Interviewer: The target is bacterial Stage V sporulation protein S: MDLIKVSATSRTSAVAGAIAGIFRERQSVNVQAIGASAVNQAVKALALARNYLAEDGYDVVGIPEFVDVEIDGNIRTAIRITVVQR

The starting nanobody, numbered sequentially along its chain, is: QVQLQESGGGLVQAGGSLRLSCAASGRTFSLTAMGWFRQAPGKEREFVAAVSFLTDNTYYADSVKGRFTISRDNAKNTVFLQMNSLKPEDTAVYYCAGLEDYDRGLNEENYDYWGKGTQVTVSS

Co-folded model of the target and the binder:
Amino acid sequence: MDLIKVSATSRTSAVAGAIAGIFRERQSVNVQAIGASAVNQAVKALALARNYLAEDGYDVVGIPEFVDVEIDGNIRTAIRITVVQR
Amino acid sequence: QVQLQESGGGLVQAGGSLRLSCAASGRTFSLTAMGWFRQAPGKEREFVAAVSFLTDNTYYADSVKGRFTISRDNAKNTVFLQMNSLKPEDTAVYYCAGLEDYDRGLNEENYDYWGKGTQVTVSS
């Protein structure tokens, strides 16, 4: 499943476009963020992507969960949001 | 704000087993992980094991894999370290540590709370 990594400096519109683009092609996408600021950008981007995908007839939802990831030898805990149609 | 209390240390013969406990009290709902570290005389403190409360994943140092098991009692905010097949090299003070901020990761420098330690001595 495709994964979009979101940072604290990611622009919401750019992430939303990526979510919508991948979802249109594959009907699923994961969005992943580490830290409060990045999670905020990811959730805002999903909210905007819902509007884009509604115009295409999709009713998408995000399912968040904690996942451990390894970054530079460090185990960090991220939020991963699975975007699926309901 | 969180207090950690280790127990279960002691003297044991090589090949034996011990179970360490770490009880967390205070604002324990803020903890996202707990771990065990150890320090032998004249050595730097080293990582032993950790468990994430967010993912339930466990992590172990290579030197203890297959012999030590970390577990938790969700109802009592207690973490255990089951130590089997103990060796004299396992002799150390064992410290329990707690982590609040899941963003920073599980490295030693990120742990916010530390217990006072419990001595484990493994005789040959």

Designer: All the structures and changes in binding here are predictions, not measurements.

Interviewer: Would R104P hurt how this binder sticks to the target?

Designer: Yes, it's predicted to hurt. The binder's R104, in CDR3, only grazes target R76, yet with proline the variant has no reliable bound pose. That faint contact doesn't explain the loss.

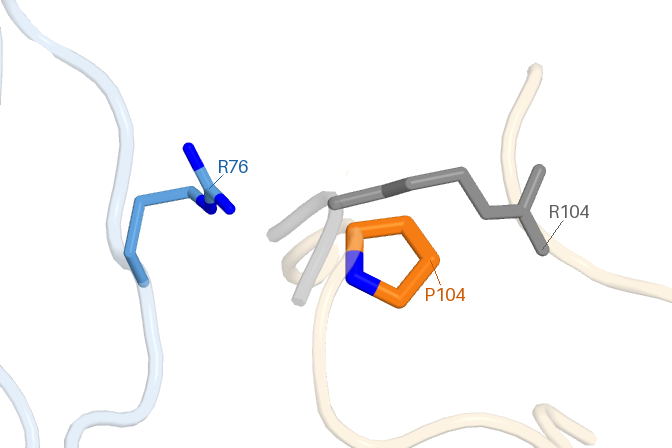
R104P beside target R76, with the old side chain gray, the new one orange and the target's residues blue. Here and below, any dashes link polar atoms that lie close in one sampled model; a bond that most other predictions lack is treated as absent in the text.

Interviewer: Does T55Y/Y102L/L106F/N107V improve affinity?

Designer: No, predicted affinity drops sharply, and the pose becomes uncertain. In CDR2, T55 lies against target F66, V67 and D68, hydrogen-bonding to D68. In CDR3, Y102 rests on target F66 and T77, L106 on I75, and N107 hydrogen-bonds to N74. With all these supports changed together, I can't blame one.

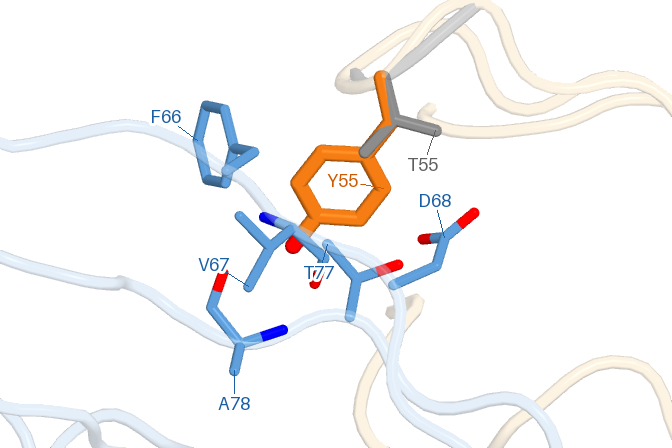
T55Y, overlaid on the parent's pose, with target F66, V67, D68, T77 and A78.

Interviewer: Is L106W a stronger or weaker binder than the parent sequence?

Designer: Neither, it's predicted to be about on par. Like leucine, tryptophan leans on target I75 and makes a backbone-to-backbone hydrogen bond with it. That bond needs no particular side chain, and the extra bulk finds no new partner.

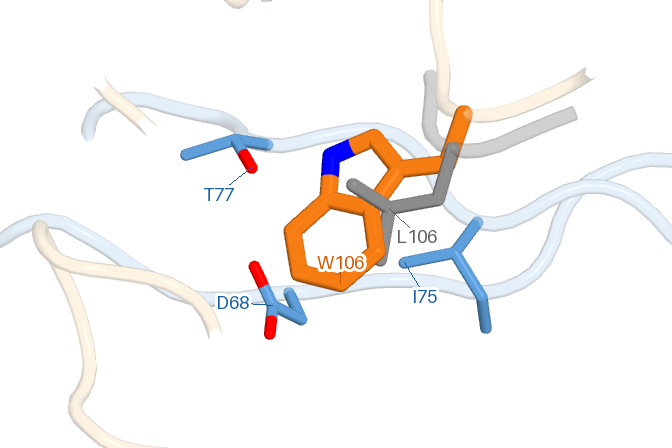
L106W with target D68, I75 and T77.

Interviewer: Would you keep G105I or drop it?

Designer: Drop it; predicted binding suffers badly. The binder's G105 brushes target I75 and R76, and isoleucine leaves no convincing pose. Glycine may allow a close approach or a backbone bend that a branched side chain cannot.

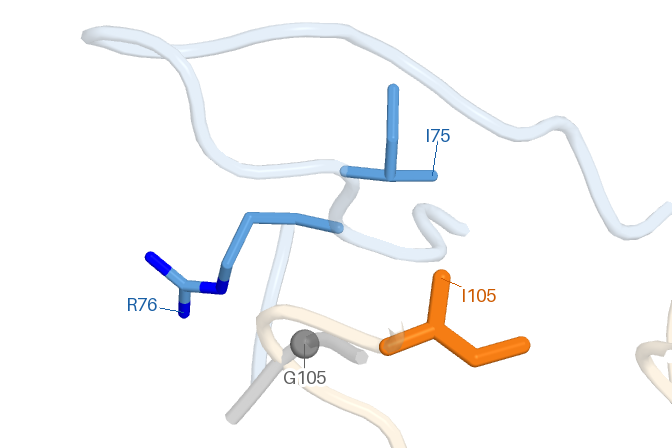
G105I, overlaid on the parent's pose, with target I75 and R76.

Interviewer: Is G105L likely to make the binder stickier?

Designer: No, likely less sticky, though the loss is smaller than with isoleucine. The pose is again uncertain. Leucine branches farther from the backbone, which may be easier to accommodate, but this spot seems to prefer glycine.

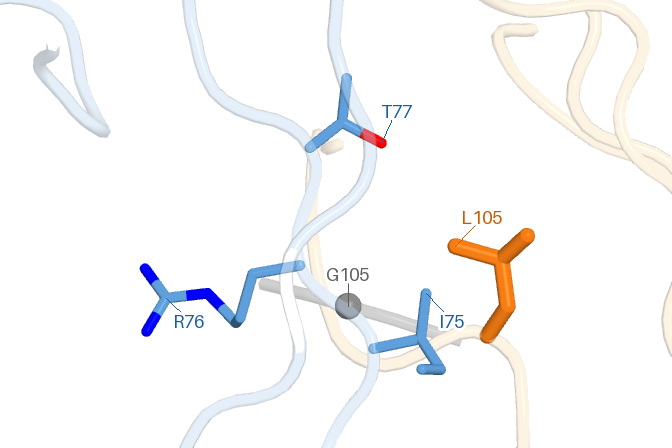
G105L, overlaid on the parent's pose, with target I75, R76 and T77.

Interviewer: Is S52P/D103E/L106P/N107Q an upgrade?

Designer: No, a large predicted downgrade, without a dependable pose. In the parent, S52 skims target D68, while D103 sits on target G35 and makes a backbone hydrogen bond to R76. Proline at 106 lacks an amide hydrogen and could disrupt the pairing with target I75, though any of these mutations may contribute.

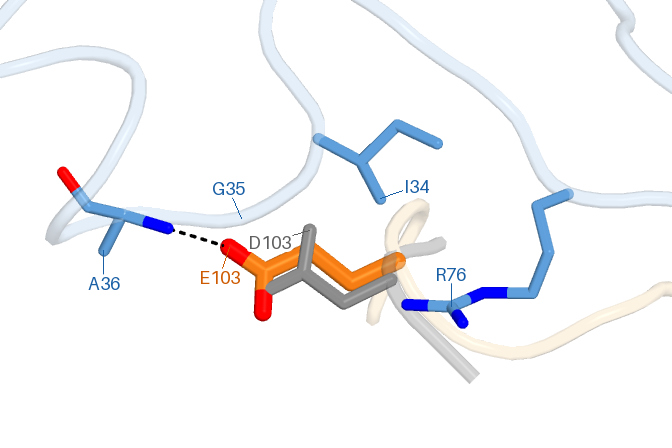
D103E with target I34, G35, A36 and R76.

Interviewer: Would L54D/Y102F hurt binding?

Designer: Yes, it's predicted to hurt a lot, leaving the pose unresolved. Both original residues cover target F66 and T77. Aspartate would put a charge against an aromatic ring and near acidic target D68, a plausible cost, but I can't separate that from losing the tyrosine hydroxyl.

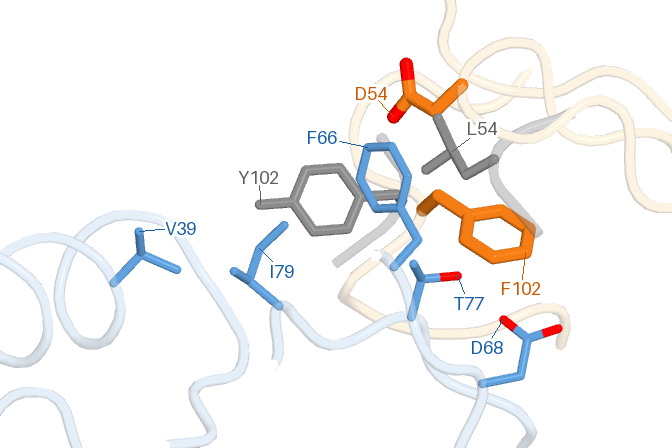
Y102F and L54D with target V39, F66, D68, T77 and I79.

Interviewer: Does L54W/D103Y improve affinity?

Designer: No, computed affinity drops, and no clear pose emerges. Large rings replace the leucine on target F66 and T77 and the aspartate on target G35. Either site may lack the room.

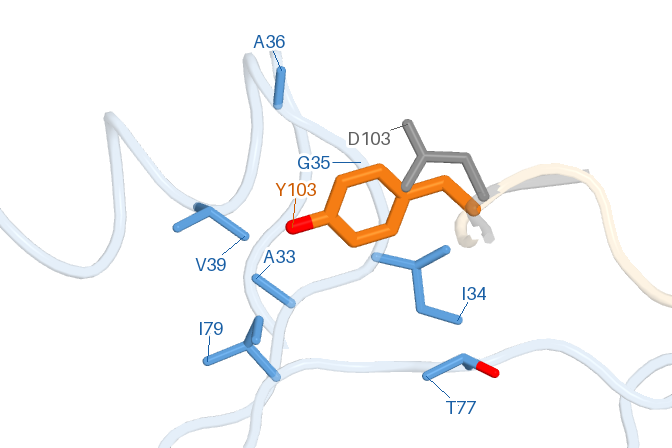
D103Y with target A33, I34, G35, A36, V39, T77 and I79.

Interviewer: Is N57D/Y102F stronger or weaker than the parent sequence?

Designer: Much weaker in the prediction, with no trustworthy pose. The binder's N57, in CDR2, hydrogen-bonds to target D68; aspartate would replace that donor with a repelling charge. Y102F appears in this loss too, but hasn't been tested alone.

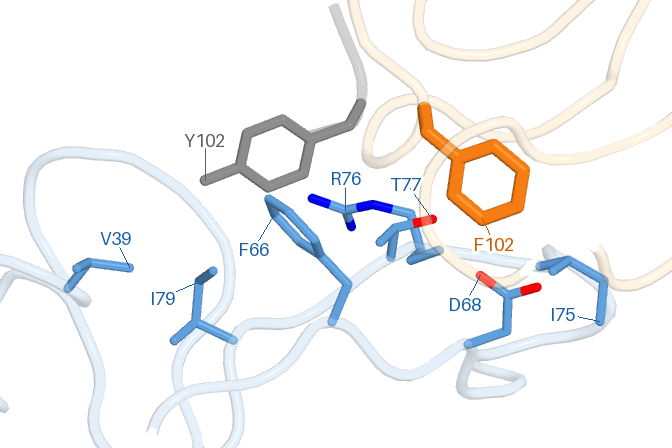
Y102F, overlaid on the parent's pose, with target V39, F66, D68, I75, R76, T77 and I79.

Interviewer: Would you keep Y102W or drop it?

Designer: Keep it; predicted binding improves. Tryptophan retains tyrosine's contacts with target F66 and T77 and also reaches G35, A78 and I79. Its broader ring probably covers more of this largely nonpolar patch. This variant becomes the parent sequence.

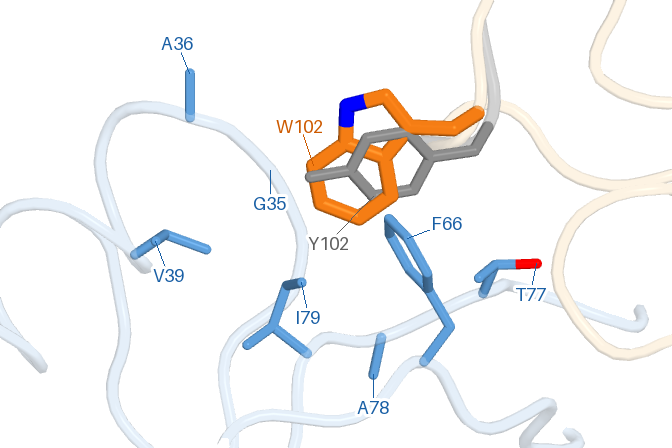
Y102W with target G35, A36, V39, F66, T77, A78 and I79.

Interviewer: Is D103Y/R104S/L106T/N107S likely to make it stickier?

Designer: No, likely far less sticky, and I can't place it reliably. These mutations rewrite the CDR3 stretch along target N74, I75 and R76. Smaller polar residues at 106 and 107 may give up packing, and tyrosine may crowd target G35, but neither effect is isolated.

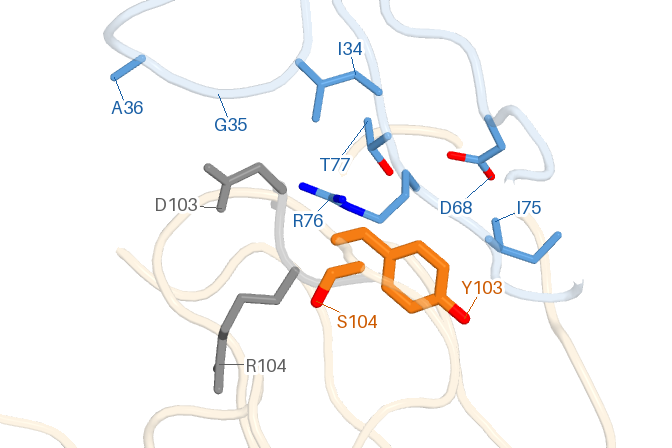
D103Y and R104S with target I34, G35, A36, D68, I75, R76 and T77.

Interviewer: Is S52G/G105R an upgrade?

Designer: No, a predicted downgrade. Glycine at 52 loses the light touch on target D68. R105 reaches target N74 and R76, bringing two positive charges together. The binder's N107 also leaves N74 and hydrogen-bonds to the target's G73 backbone instead. Repulsion and a displaced loop could both matter, although S52G may share the blame.

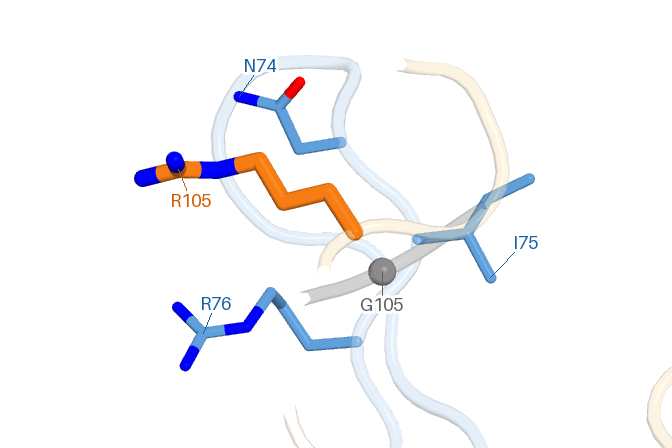
G105R with target N74, I75 and R76.

Interviewer: Would D103R/L106G hurt binding?

Designer: Yes, it's predicted to hurt badly, with no settled pose. Arginine reverses the charge at a position bonded to target R76, while glycine removes the side chain resting on target I75. Either could loosen CDR3.

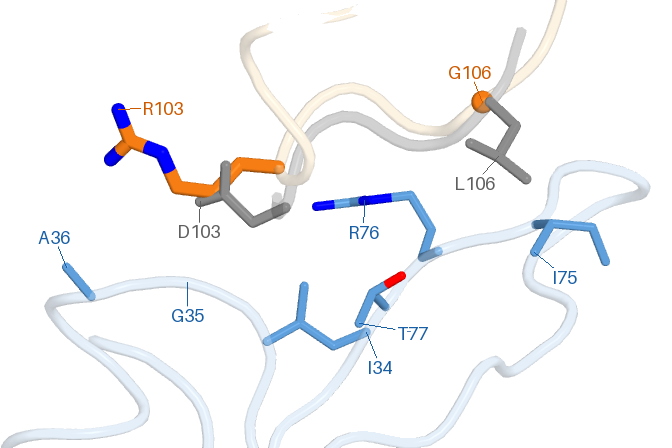
D103R and L106G with target I34, G35, A36, I75, R76 and T77.

Interviewer: Does R104S by itself improve affinity?

Designer: No, predicted affinity is steady. Serine grazes target R76 just as arginine does, so the long charged side chain seems dispensable. The parent still carries only Y102W.

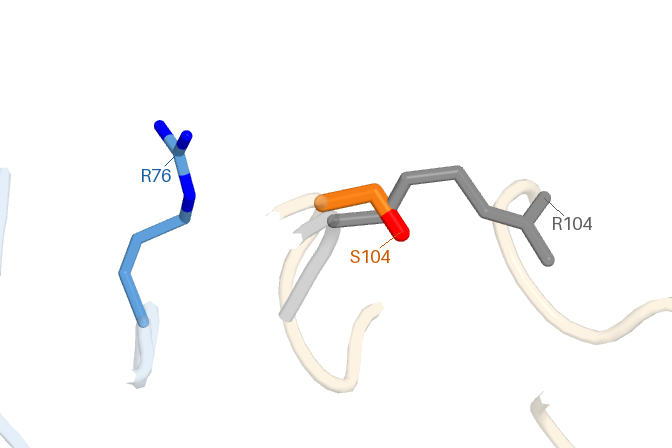
R104S beside target R76.

Interviewer: Is N107L/E108A stronger or weaker than the parent sequence?

Designer: Stronger, by prediction. L107 gives up asparagine's hydrogen bond to target N74 but makes one through the backbone, and nestles against both N74 and I75. A108 now brushes N74, where glutamate had no stable contact, and the binder's L106 gains a backbone hydrogen bond to N74. The loop seems to seat more snugly. The pair shares the credit, and both mutations join the parent.

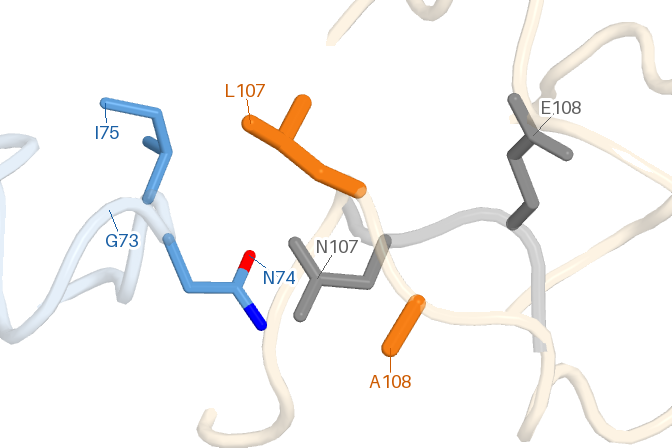
N107L and E108A with target G73, N74 and I75.

Interviewer: Would you keep A33R/T55V/W102G/L106Y or drop it?

Designer: Drop it; predicted binding suffers greatly, and the pose is in doubt. Glycine removes the ring covering the target's F66 patch, which now includes V39. That is my main suspect, but valine also lacks T55's hydroxyl for bonding to target D68. The binder's A33, in CDR1, has no lasting contact, and the effects of arginine there and tyrosine at 106 are unknown.

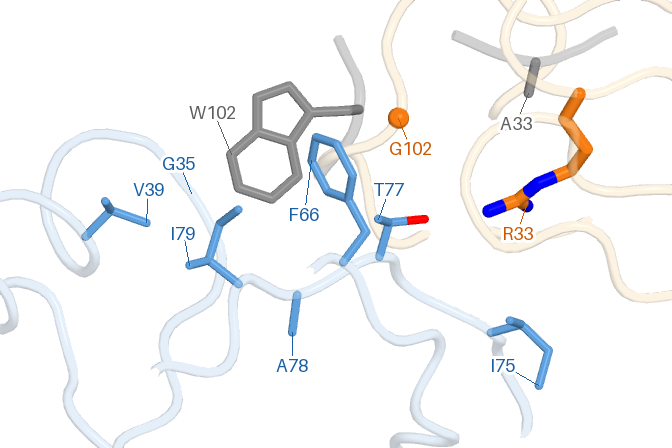
W102G and A33R with target G35, V39, F66, I75, T77, A78 and I79.

Interviewer: On the current parent, is R104P likely to make the binder stickier?

Designer: No, likely unchanged. Proline, like arginine, only skims target I75 and R76. The same mutation is unfavorable in the starting sequence, so perhaps the added contacts on either side now hold the loop well enough to tolerate it.

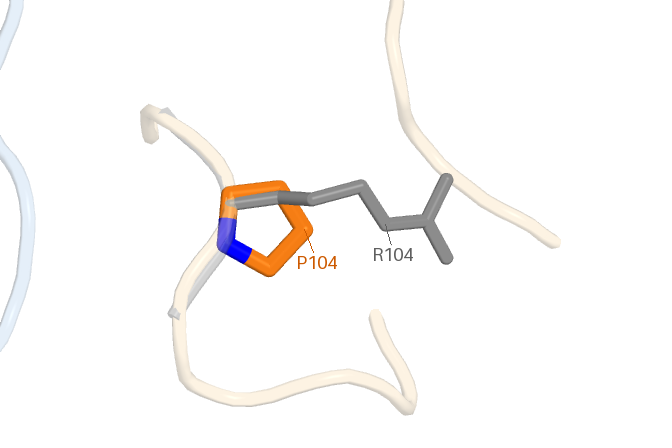
R104P, with no target residue close enough to be drawn.

Interviewer: Is S52N/L99R/D101R/R104S an upgrade?

Designer: Yes, a predicted upgrade, and the new parent sequence. N52 hydrogen-bonds to target D68 and T77, where serine hardly reached D68. R99, in CDR3, adds a hydrogen bond to T77, where leucine made no regular contact. R101 stays off the target, and S104 remains a glancing neighbor of I75 and R76. The new bonds are the likeliest explanation, though neither is tested separately.

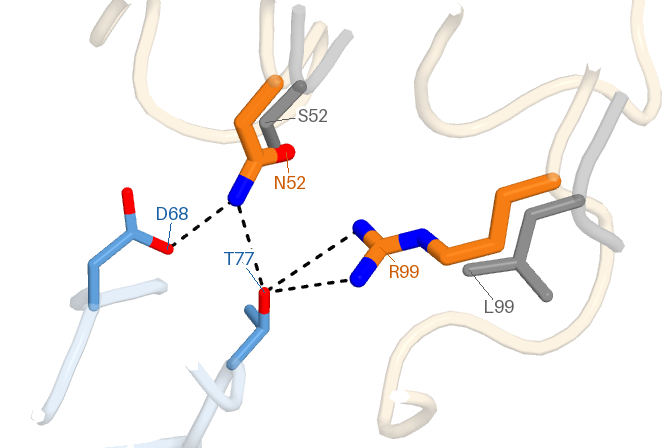
S52N and L99R with target D68 and T77.

Interviewer: Would L54M hurt binding?

Designer: Yes, it's predicted to hurt, so leucine stays. Both residues lie against target F66, so the contacts don't explain the difference. Methionine's greater flexibility may make it a poorer fit.

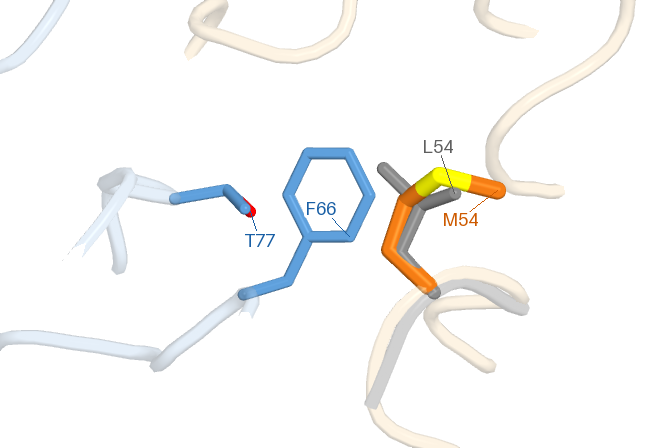
L54M with target F66 and T77.

Interviewer: Which design comes out best overall?

Designer: The one carrying S52N/L99R/D101R/Y102W/R104S/N107L/E108A. It is predicted to bind far better than the start, with moderate confidence in its interface. Its sequence is: QVQLQESGGGLVQAGGSLRLSCAASGRTFSLTAMGWFRQAPGKEREFVAAVNFLTDNTYYADSVKGRFTISRDNAKNTVFLQMNSLKPEDTAVYYCAGRERWDSGLLAENYDYWGKGTQVTVSS

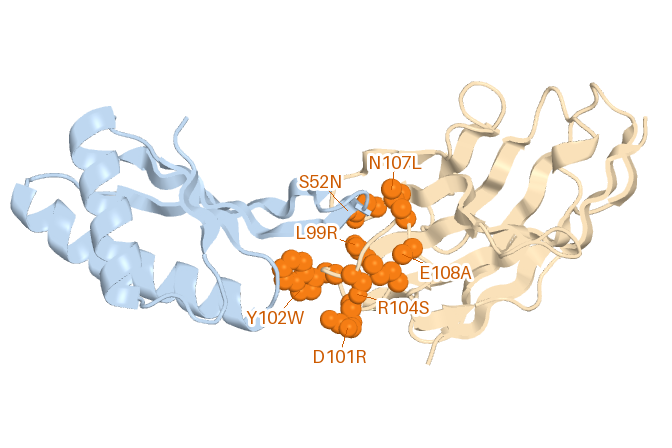
The final complex, with the target pale blue, the binder pale orange and the side chains that differ from the start as orange spheres.

Interviewer: What does this target want from a binder?

Designer: The predictions favor a broad aromatic ring at binder position 102, with tryptophan covering the target's G35, V39, F66 and T77 to I79, and leucine at 54 alongside on F66. Around target D68 and T77, they favor hydrogen-bond donors: the binder's N52, T55, N57 and Y59 bond to D68, while N52 and R99 bond to T77.

Along the target strand from N74 to R76, they favor backbone hydrogen bonds from binder positions 103, 106 and 107, supported by nonpolar packing on I75. That means keeping D103, leucine or tryptophan at 106, and L107 together with A108. Position 104 is fairly permissive, though proline depends on the background.

Avoid bulk at binder position 105, methionine at 54 and a shrunken side chain at 102. Acidic residues near target D68 and added positive charge beside target R76 also look unfavorable, though those warnings, like the one for 102, rest on combined mutations.